Nanobody design against the ribosomal silencing factor RsfS

A phenylalanine in a target loop is the landmark of this site on RsfS from a Spirochaetaceae bacterium.

Target sequence: MEQLSDREQIMDCARLLAEHKGEQTIALYVGAVCSFTDYIVITTANSSGHARGLQNHLQQFLHERGLTPLNGYKRHEESSWNLVDLGFAVVHIMSREAREFYELENLWFSGDEVFRSPAG

Starting nanobody: QVKLEESGGGSVQAGGSLRLSCAASGHTSSNILMGWFRQVPGKEREGVARIFIIPGDAWYADSVRDRFTISQDNAKNTVYLQMNSLKLEDTAIYYCTLYGQLSDSDPGPYDVWGQGTQVTVSS

Computed backbone of the complex, before any changes:
Amino acid sequence: MEQLSDREQIMDCARLLAEHKGEQTIALYVGAVCSFTDYIVITTANSSGHARGLQNHLQQFLHERGLTPLNGYKRHEESSWNLVDLGFAVVHIMSREAREFYELENLWFSGDEVFRSPAG
Amino acid sequence: QVKLEESGGGSVQAGGSLRLSCAASGHTSSNILMGWFRQVPGKEREGVARIFIIPGDAWYADSVRDRFTISQDNAKNTVYLQMNSLKLEDTAIYYCTLYGQLSDSDPGPYDVWGQGTQVTVSS
């Protein structure tokens, strides 16, 4: 059985979100500057329905790879900010408004970019 | 400079409870991550629990899930770790950590670590 590295898993995860129209999808390696996690993925949903769709695709991806969300998948909510914590990585699905307001990329600006979706 | 001070450690019998506190002193930005690591001497530190102060989501290691609860009091810049149903293997030094921008005048995001508080669980 072939085992993907954490980096490869996160790049695949980010690509999945971008393929399902998550806008401005990025993945950052933050393990050199942060003790809590190694990877951060951020993507933008254009509606609550789109955010729910991205979450469903992510859940299926995680299930197929044997990855279990460590913060649990307690409930589906319409939300401007949905966080999925994998331990070694954290995935943020955010509305554009929340992403701009909280400036999450600034918190992680010291991270090394390992994925960025194509423009558009 | 932001400093972290842990308190609430001590000795307790297995099955008992303790509550750790971690107070941040100094100024912090609004987008920070706080949490707890623990270390048994001679072993590597391991993550126990963490919380994104915004939006308030918490994570727990499998070994402590359903026994430990992390919470926050933002008015006091403090996070708490409620530890219930303690086991002998929970004996360790517990460190509070914070990741984020430390102040308006210090531009880099940094890990900040507390000095540690001992938790000892006896049979």

Structures and outcomes here were all computed, with a prediction rather than an experiment deciding each comparison. Numbering runs sequentially along each chain, not by an antibody scheme. All edits were to the binder, and each mutant was made from and compared with the incumbent, the best design so far.

At the start, binder Leu33, Phe37, Arg50, Thr97 and Tyr99 surrounded that landmark, target Phe36. Arg50 also formed a salt bridge with target Asp85, and CDR2 lay across the target's strands.

1. N31V+Y99W left predicted affinity about level. In CDR1, Val31 lost asparagine's hydrogen bond to the backbone of target Tyr102. In CDR3, Trp99 gave up target Trp108 but reached Val30 and bonded to the Val33 backbone. Gains and losses may have cancelled, and the starting design stayed.

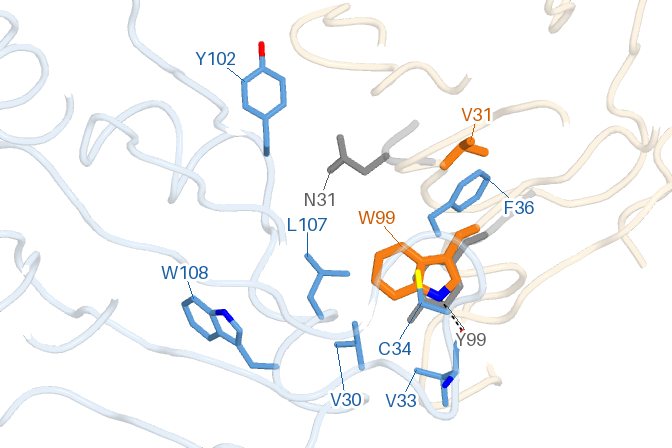
N31V+Y99W near target Phe36, Tyr102 and Trp108, with old side chains gray, new ones orange and target residues blue. The close-ups each come from a single predicted structure, whose polar contacts are dashed; the text follows the consensus of the predictions, so the two can differ.

2. I54V+D111E was predicted to bind far better and became the incumbent. Val54 in CDR2 kept isoleucine's contacts with target Trp81 and Tyr102. Glu111 in CDR3 kept the hydrogen bonds to target Ser35 but no longer touched Cys34. The longer acid may have reached Ser35 more comfortably, though neither edit was tested alone.

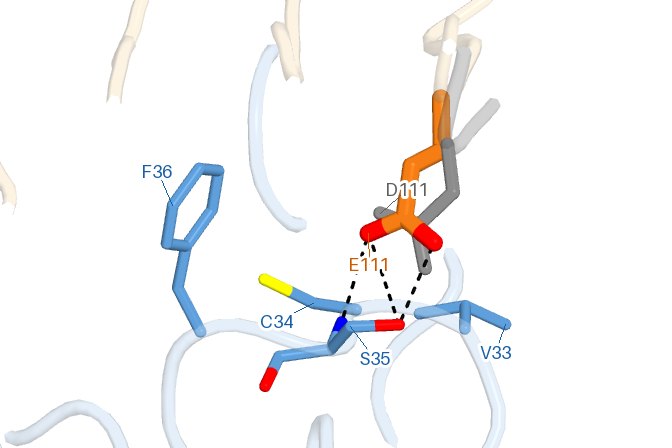
D111E beside target Cys34, Ser35 and Phe36.

3. L33I+D57S+Q101R scored above the incumbent, and all three edits were kept. Ile33 in CDR1 added target Trp108 to its Phe36 contact, plausibly filling that hydrophobic patch better. Ser57 in CDR2 stayed against target Leu83 but lost aspartate's hydrogen bond to His76. Arg101 in CDR3 rested on target Leu107, which glutamine had only grazed.

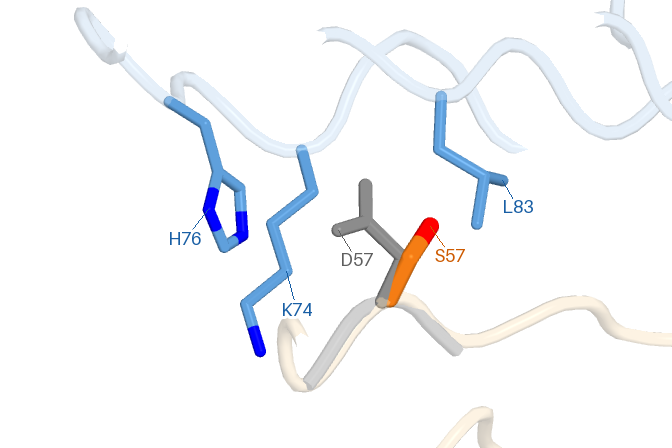
D57S near target Lys74, His76 and Leu83.

4. G35N+F52L+E111Q was far less likely to bind, by the model, and was dropped. The mutant could not be placed reliably, so its contacts were unknown. The edits had added bulk in CDR1 near target Phe36, removed a CDR2 ring from target Leu83 and Val90, and neutralized the partner of target Ser35. Any of these could have been responsible.

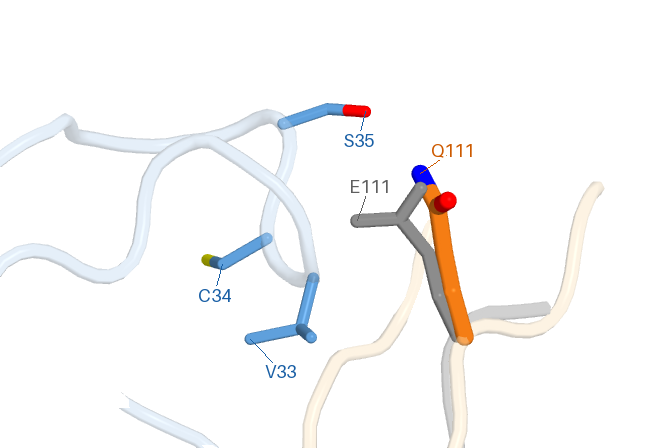
E111Q near target Val33, Cys34 and Ser35, with the mutant laid onto the earlier pose.

5. With M34Y+F52I, predicted affinity was far lower, and the incumbent stood. No trustworthy complex emerged. Binder Met34 had only brushed target Phe36, so tyrosine may have disturbed the nanobody's own core. As in the previous mutant, position 52 had also lost its aromatic ring.

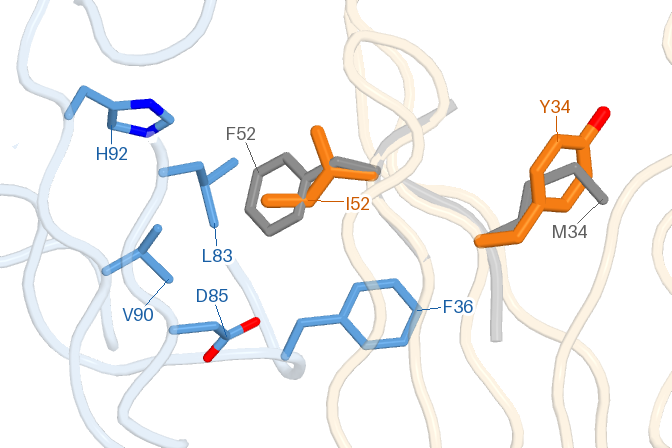
M34Y+F52I near target Phe36, Leu83 and Val90, with the mutant laid onto the earlier pose.

6. F52Y+I53R was predicted to boost binding and was carried forward. Tyr52 stayed on target Leu83 and exchanged the Val90 contact for packing and a hydrogen bond with Asp85. A hydroxyl-bearing ring suits a place where a hydrophobic surface meets an acid. That seemed the likelier explanation, since neither residue at CDR2 position 53 made lasting contact.

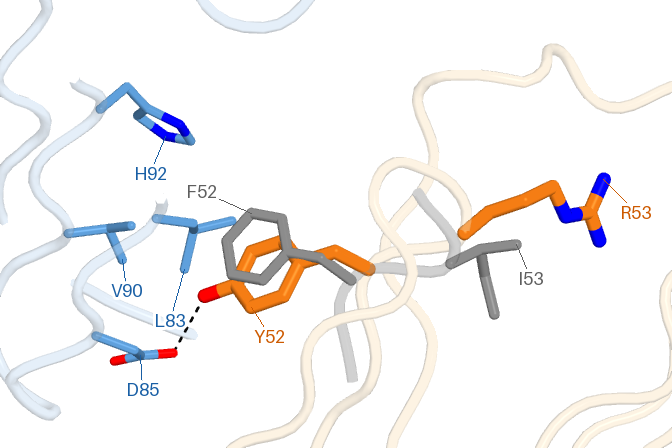
F52Y+I53R near target Leu83, Asp85, Val90 and His92.

7. Y52W+G100I scored far below the incumbent and was set aside, with no dependable pose to inspect. Tryptophan removed the hydroxyl that could bond to target Asp85 and needed more room. Isoleucine may also have crowded or stiffened CDR3, where Gly100 had skimmed target Leu107.

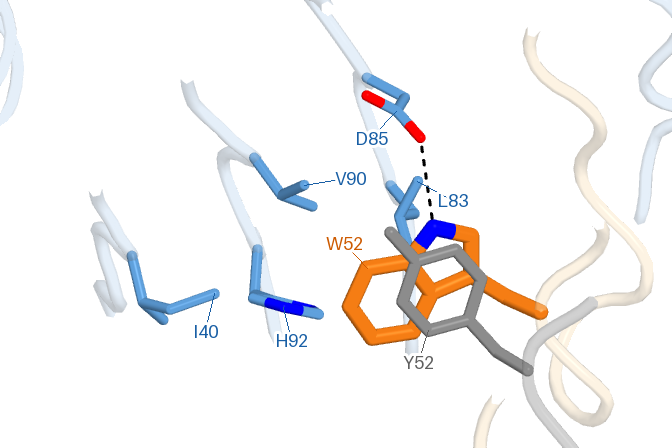
Y52W near target Leu83, Asp85 and Val90.

8. S57D+G100S was predicted to bind far worse and was not kept. Asp57 regained the hydrogen bond to target His76 but left Leu83. Ser100 remained marginal to target Leu107, while binder Tyr99 lost its hold on that leucine and Asn31 lost its bond to the target Tyr102 backbone. The restored bond apparently could not offset these losses.

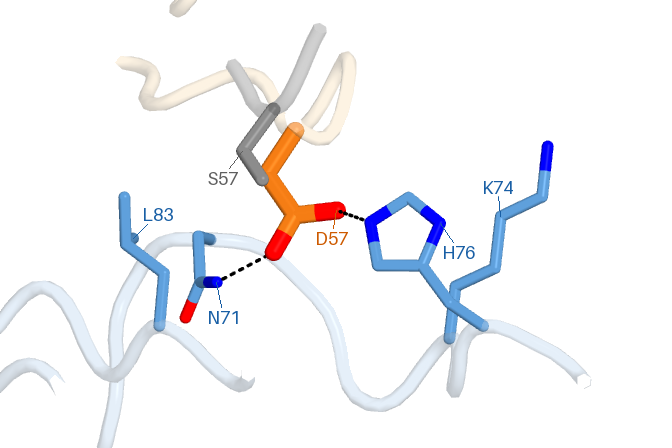
S57D near target Asn71, His76 and Leu83.

9. A58T+Y110T was more likely to bind, by the model, and took over as incumbent. Neither threonine, in CDR2 or CDR3, made steady contact with the target, so any effect was probably indirect. In the framework, binder Arg65 gained a hydrogen bond to the backbone of target Leu70 and a contact with Asn71, while Trp113 settled against target Ser35.

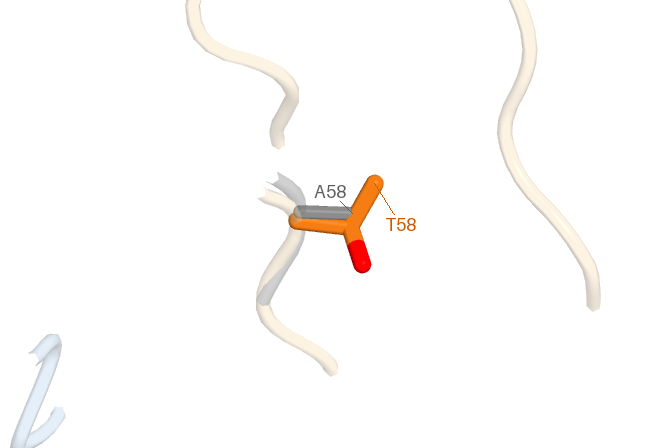
A58T, with no target residue close enough to be drawn.

10. Y52R+T58G was predicted to diminish binding sharply and was discarded. Its placement was too uncertain to interpret. Arginine could in principle pair with target Asp85, but binder Arg50 already did so, and the ring against target Leu83 was gone. Gly58 may also have loosened CDR2.

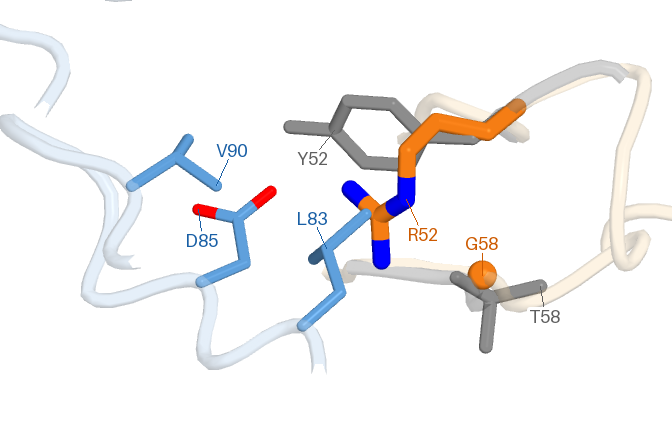
Y52R+T58G near target Leu83, Asp85 and Val90, with the mutant laid onto the earlier pose.

11. L98Y+E111D lowered predicted affinity, leaving the incumbent in place. Asp111 still bonded to target Ser35 and touched Cys34 again, while Tyr98 in CDR3, like leucine, hardly met target Phe36. Binder Asn31 and Tyr99 came away from target Leu107, and Asn31 lost its bond to Tyr102. This agreed with a preference for Glu111, although Tyr98 could have been the cause.

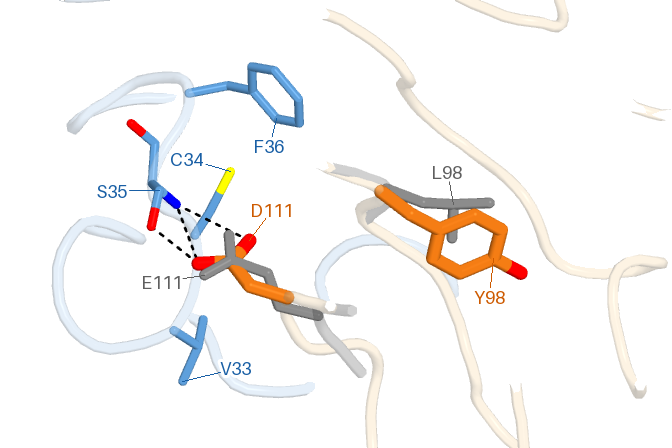
L98Y+E111D near target Cys34, Ser35 and Phe36.

12. P55S+S57N scored well below the incumbent and went no further. The nanobody adopted a different pose. Pro55 had lain against target Trp81 and Leu83, but Ser55 only grazed Asn71, and Asn57 left Leu83 to bond with the backbone of that same target asparagine. Polar replacements probably cost CDR2 its hydrophobic footing on the strands.

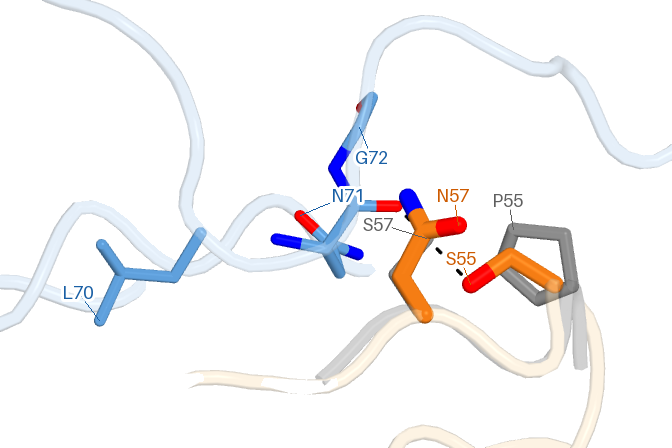
P55S+S57N near target Leu70, Asn71 and Gly72, with the old binder laid onto the new pose.

13. For R50W+T97D, the model made binding far less likely, and neither edit was retained. Trp50 in CDR2 still touched target Phe36 but lost the Asp85 salt bridge and the hydrogen bonds to the Phe36 and Gly87 backbones. Asp97 in CDR3 kept threonine's contact with target Phe36 but put a charge against the ring. Both changes were plausibly costly.

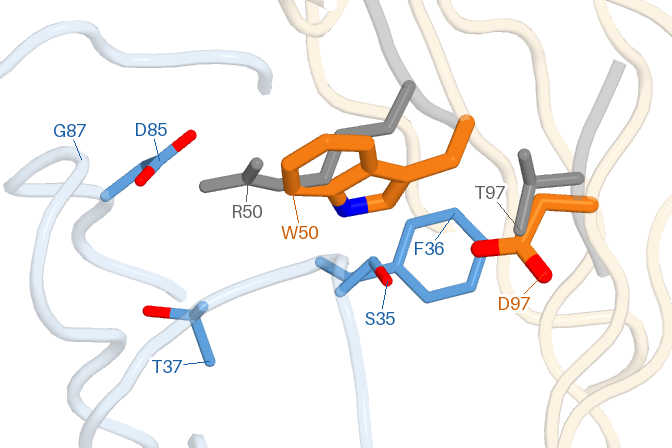
R50W+T97D near target Phe36, Asp85 and Gly87.

14. R53S+Y99F+R101L was predicted to bind much worse and was rejected. The pose shifted. Phe99 kept target Cys34 and Phe36 but moved from Leu107 and Trp108 toward Val30 and Val33. Leu101 touched target Asn106 without arginine's hydrogen bond to its backbone, and Ser53 just brushed target Tyr102. Binder Asn31 and Ile33 also lost helix contacts, suggesting a weakened grip on that side.

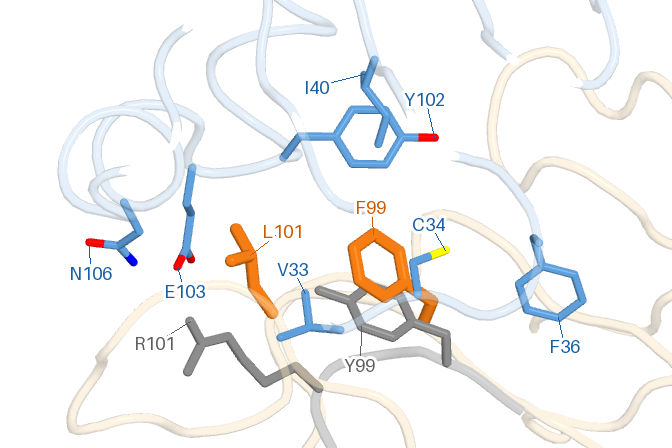
Y99F+R101L near target Phe36, Tyr102 and Asn106.

15. M34L+G35D+T97S gave far lower predicted affinity, so the incumbent remained. No credible pose was obtained. All three original residues had lain near target Phe36, with Thr97 pressed against it. An acid replacing Gly35 may have crowded that space, but the edits could not be separated.

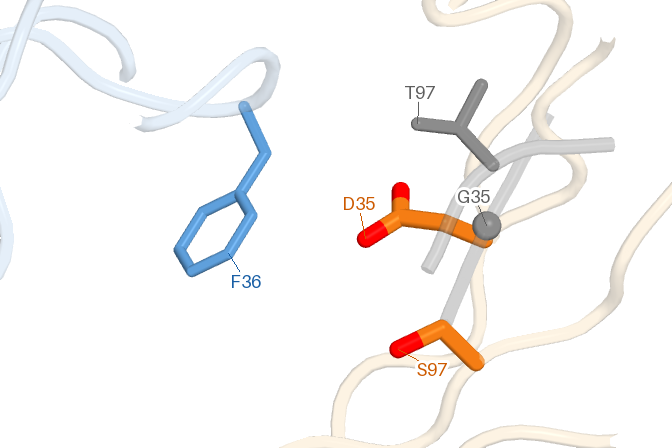
G35D+T97S beside target Phe36.

16. Y99F+L102E scored about even with the incumbent and did not replace it. Phe99 kept tyrosine's packing against target Cys34, Phe36, Leu107 and Trp108, losing the hydrogen bond to the Leu107 backbone. CDR3 position 102 made no lasting contact before or after. The hydroxyl therefore looked dispensable, and the loss in mutant 14 more likely involved its other edits.

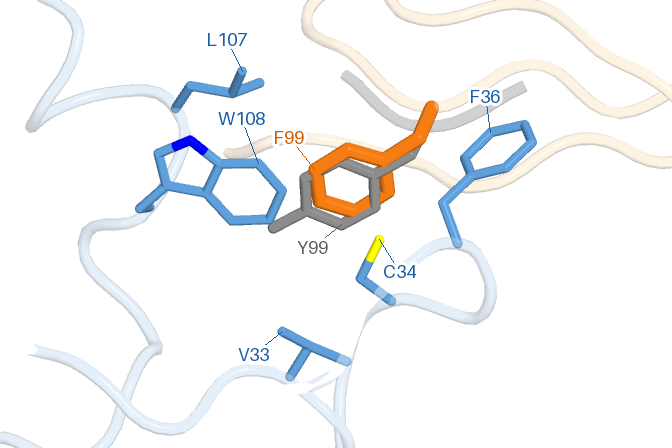
Y99F near target Cys34, Phe36, Leu107 and Trp108.

17. I33P+S57W was predicted to diminish binding greatly and was not adopted. The model found no convincing placement. Proline may have distorted CDR1 where Ile33 had met target Phe36 and Trp108, and tryptophan may have been too large for serine's place beside target Leu83.

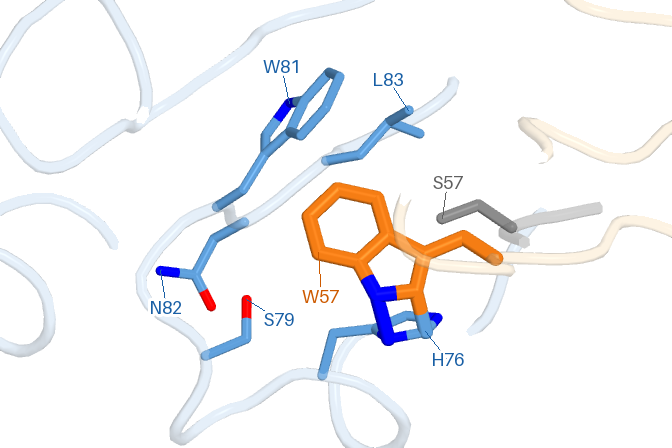
S57W near target His76, Trp81 and Leu83.

The best design overall was mutant 9, carrying L33I+F52Y+I53R+I54V+D57S+A58T+Q101R+Y110T+D111E. It was predicted to bind far better than the starting nanobody, with a confidently modelled interface.

Final nanobody: QVKLEESGGGSVQAGGSLRLSCAASGHTSSNIIMGWFRQVPGKEREGVARIYRVPGSTWYADSVRDRFTISQDNAKNTVYLQMNSLKLEDTAIYYCTLYGRLSDSDPGPTEVWGQGTQVTVSS

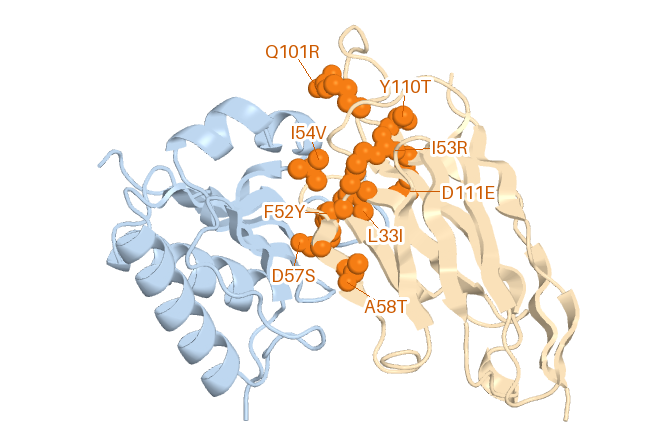
The whole final complex, with the target pale blue, the binder pale orange and side chains that differ from the start as orange spheres.

The predictions favored enclosing target Phe36 with binder Ile33, Phe37, Thr97 and an aromatic residue at 99, either tyrosine or phenylalanine, that also reached target Leu107 and Trp108. They favored binder Arg50 and Tyr52 as partners for target Asp85, and Glu111 for target Ser35. Compact binder residues, Val54, Pro55 and Ser57, suited the surface around target Trp81 and Leu83. At the edges, binder Asn31, Arg65 and Arg101 supplied hydrogen bonds to the target backbone, although Asn31 was replaced once with no net cost.

The predictions argued against replacing binder Arg50 or Pro55, adding side chains at Gly35 or Gly100, putting acids beside target Phe36, or using anything tried at binder position 52 other than tyrosine or phenylalanine. Every mutant combined edits, so these preferences remain inferences about individual positions.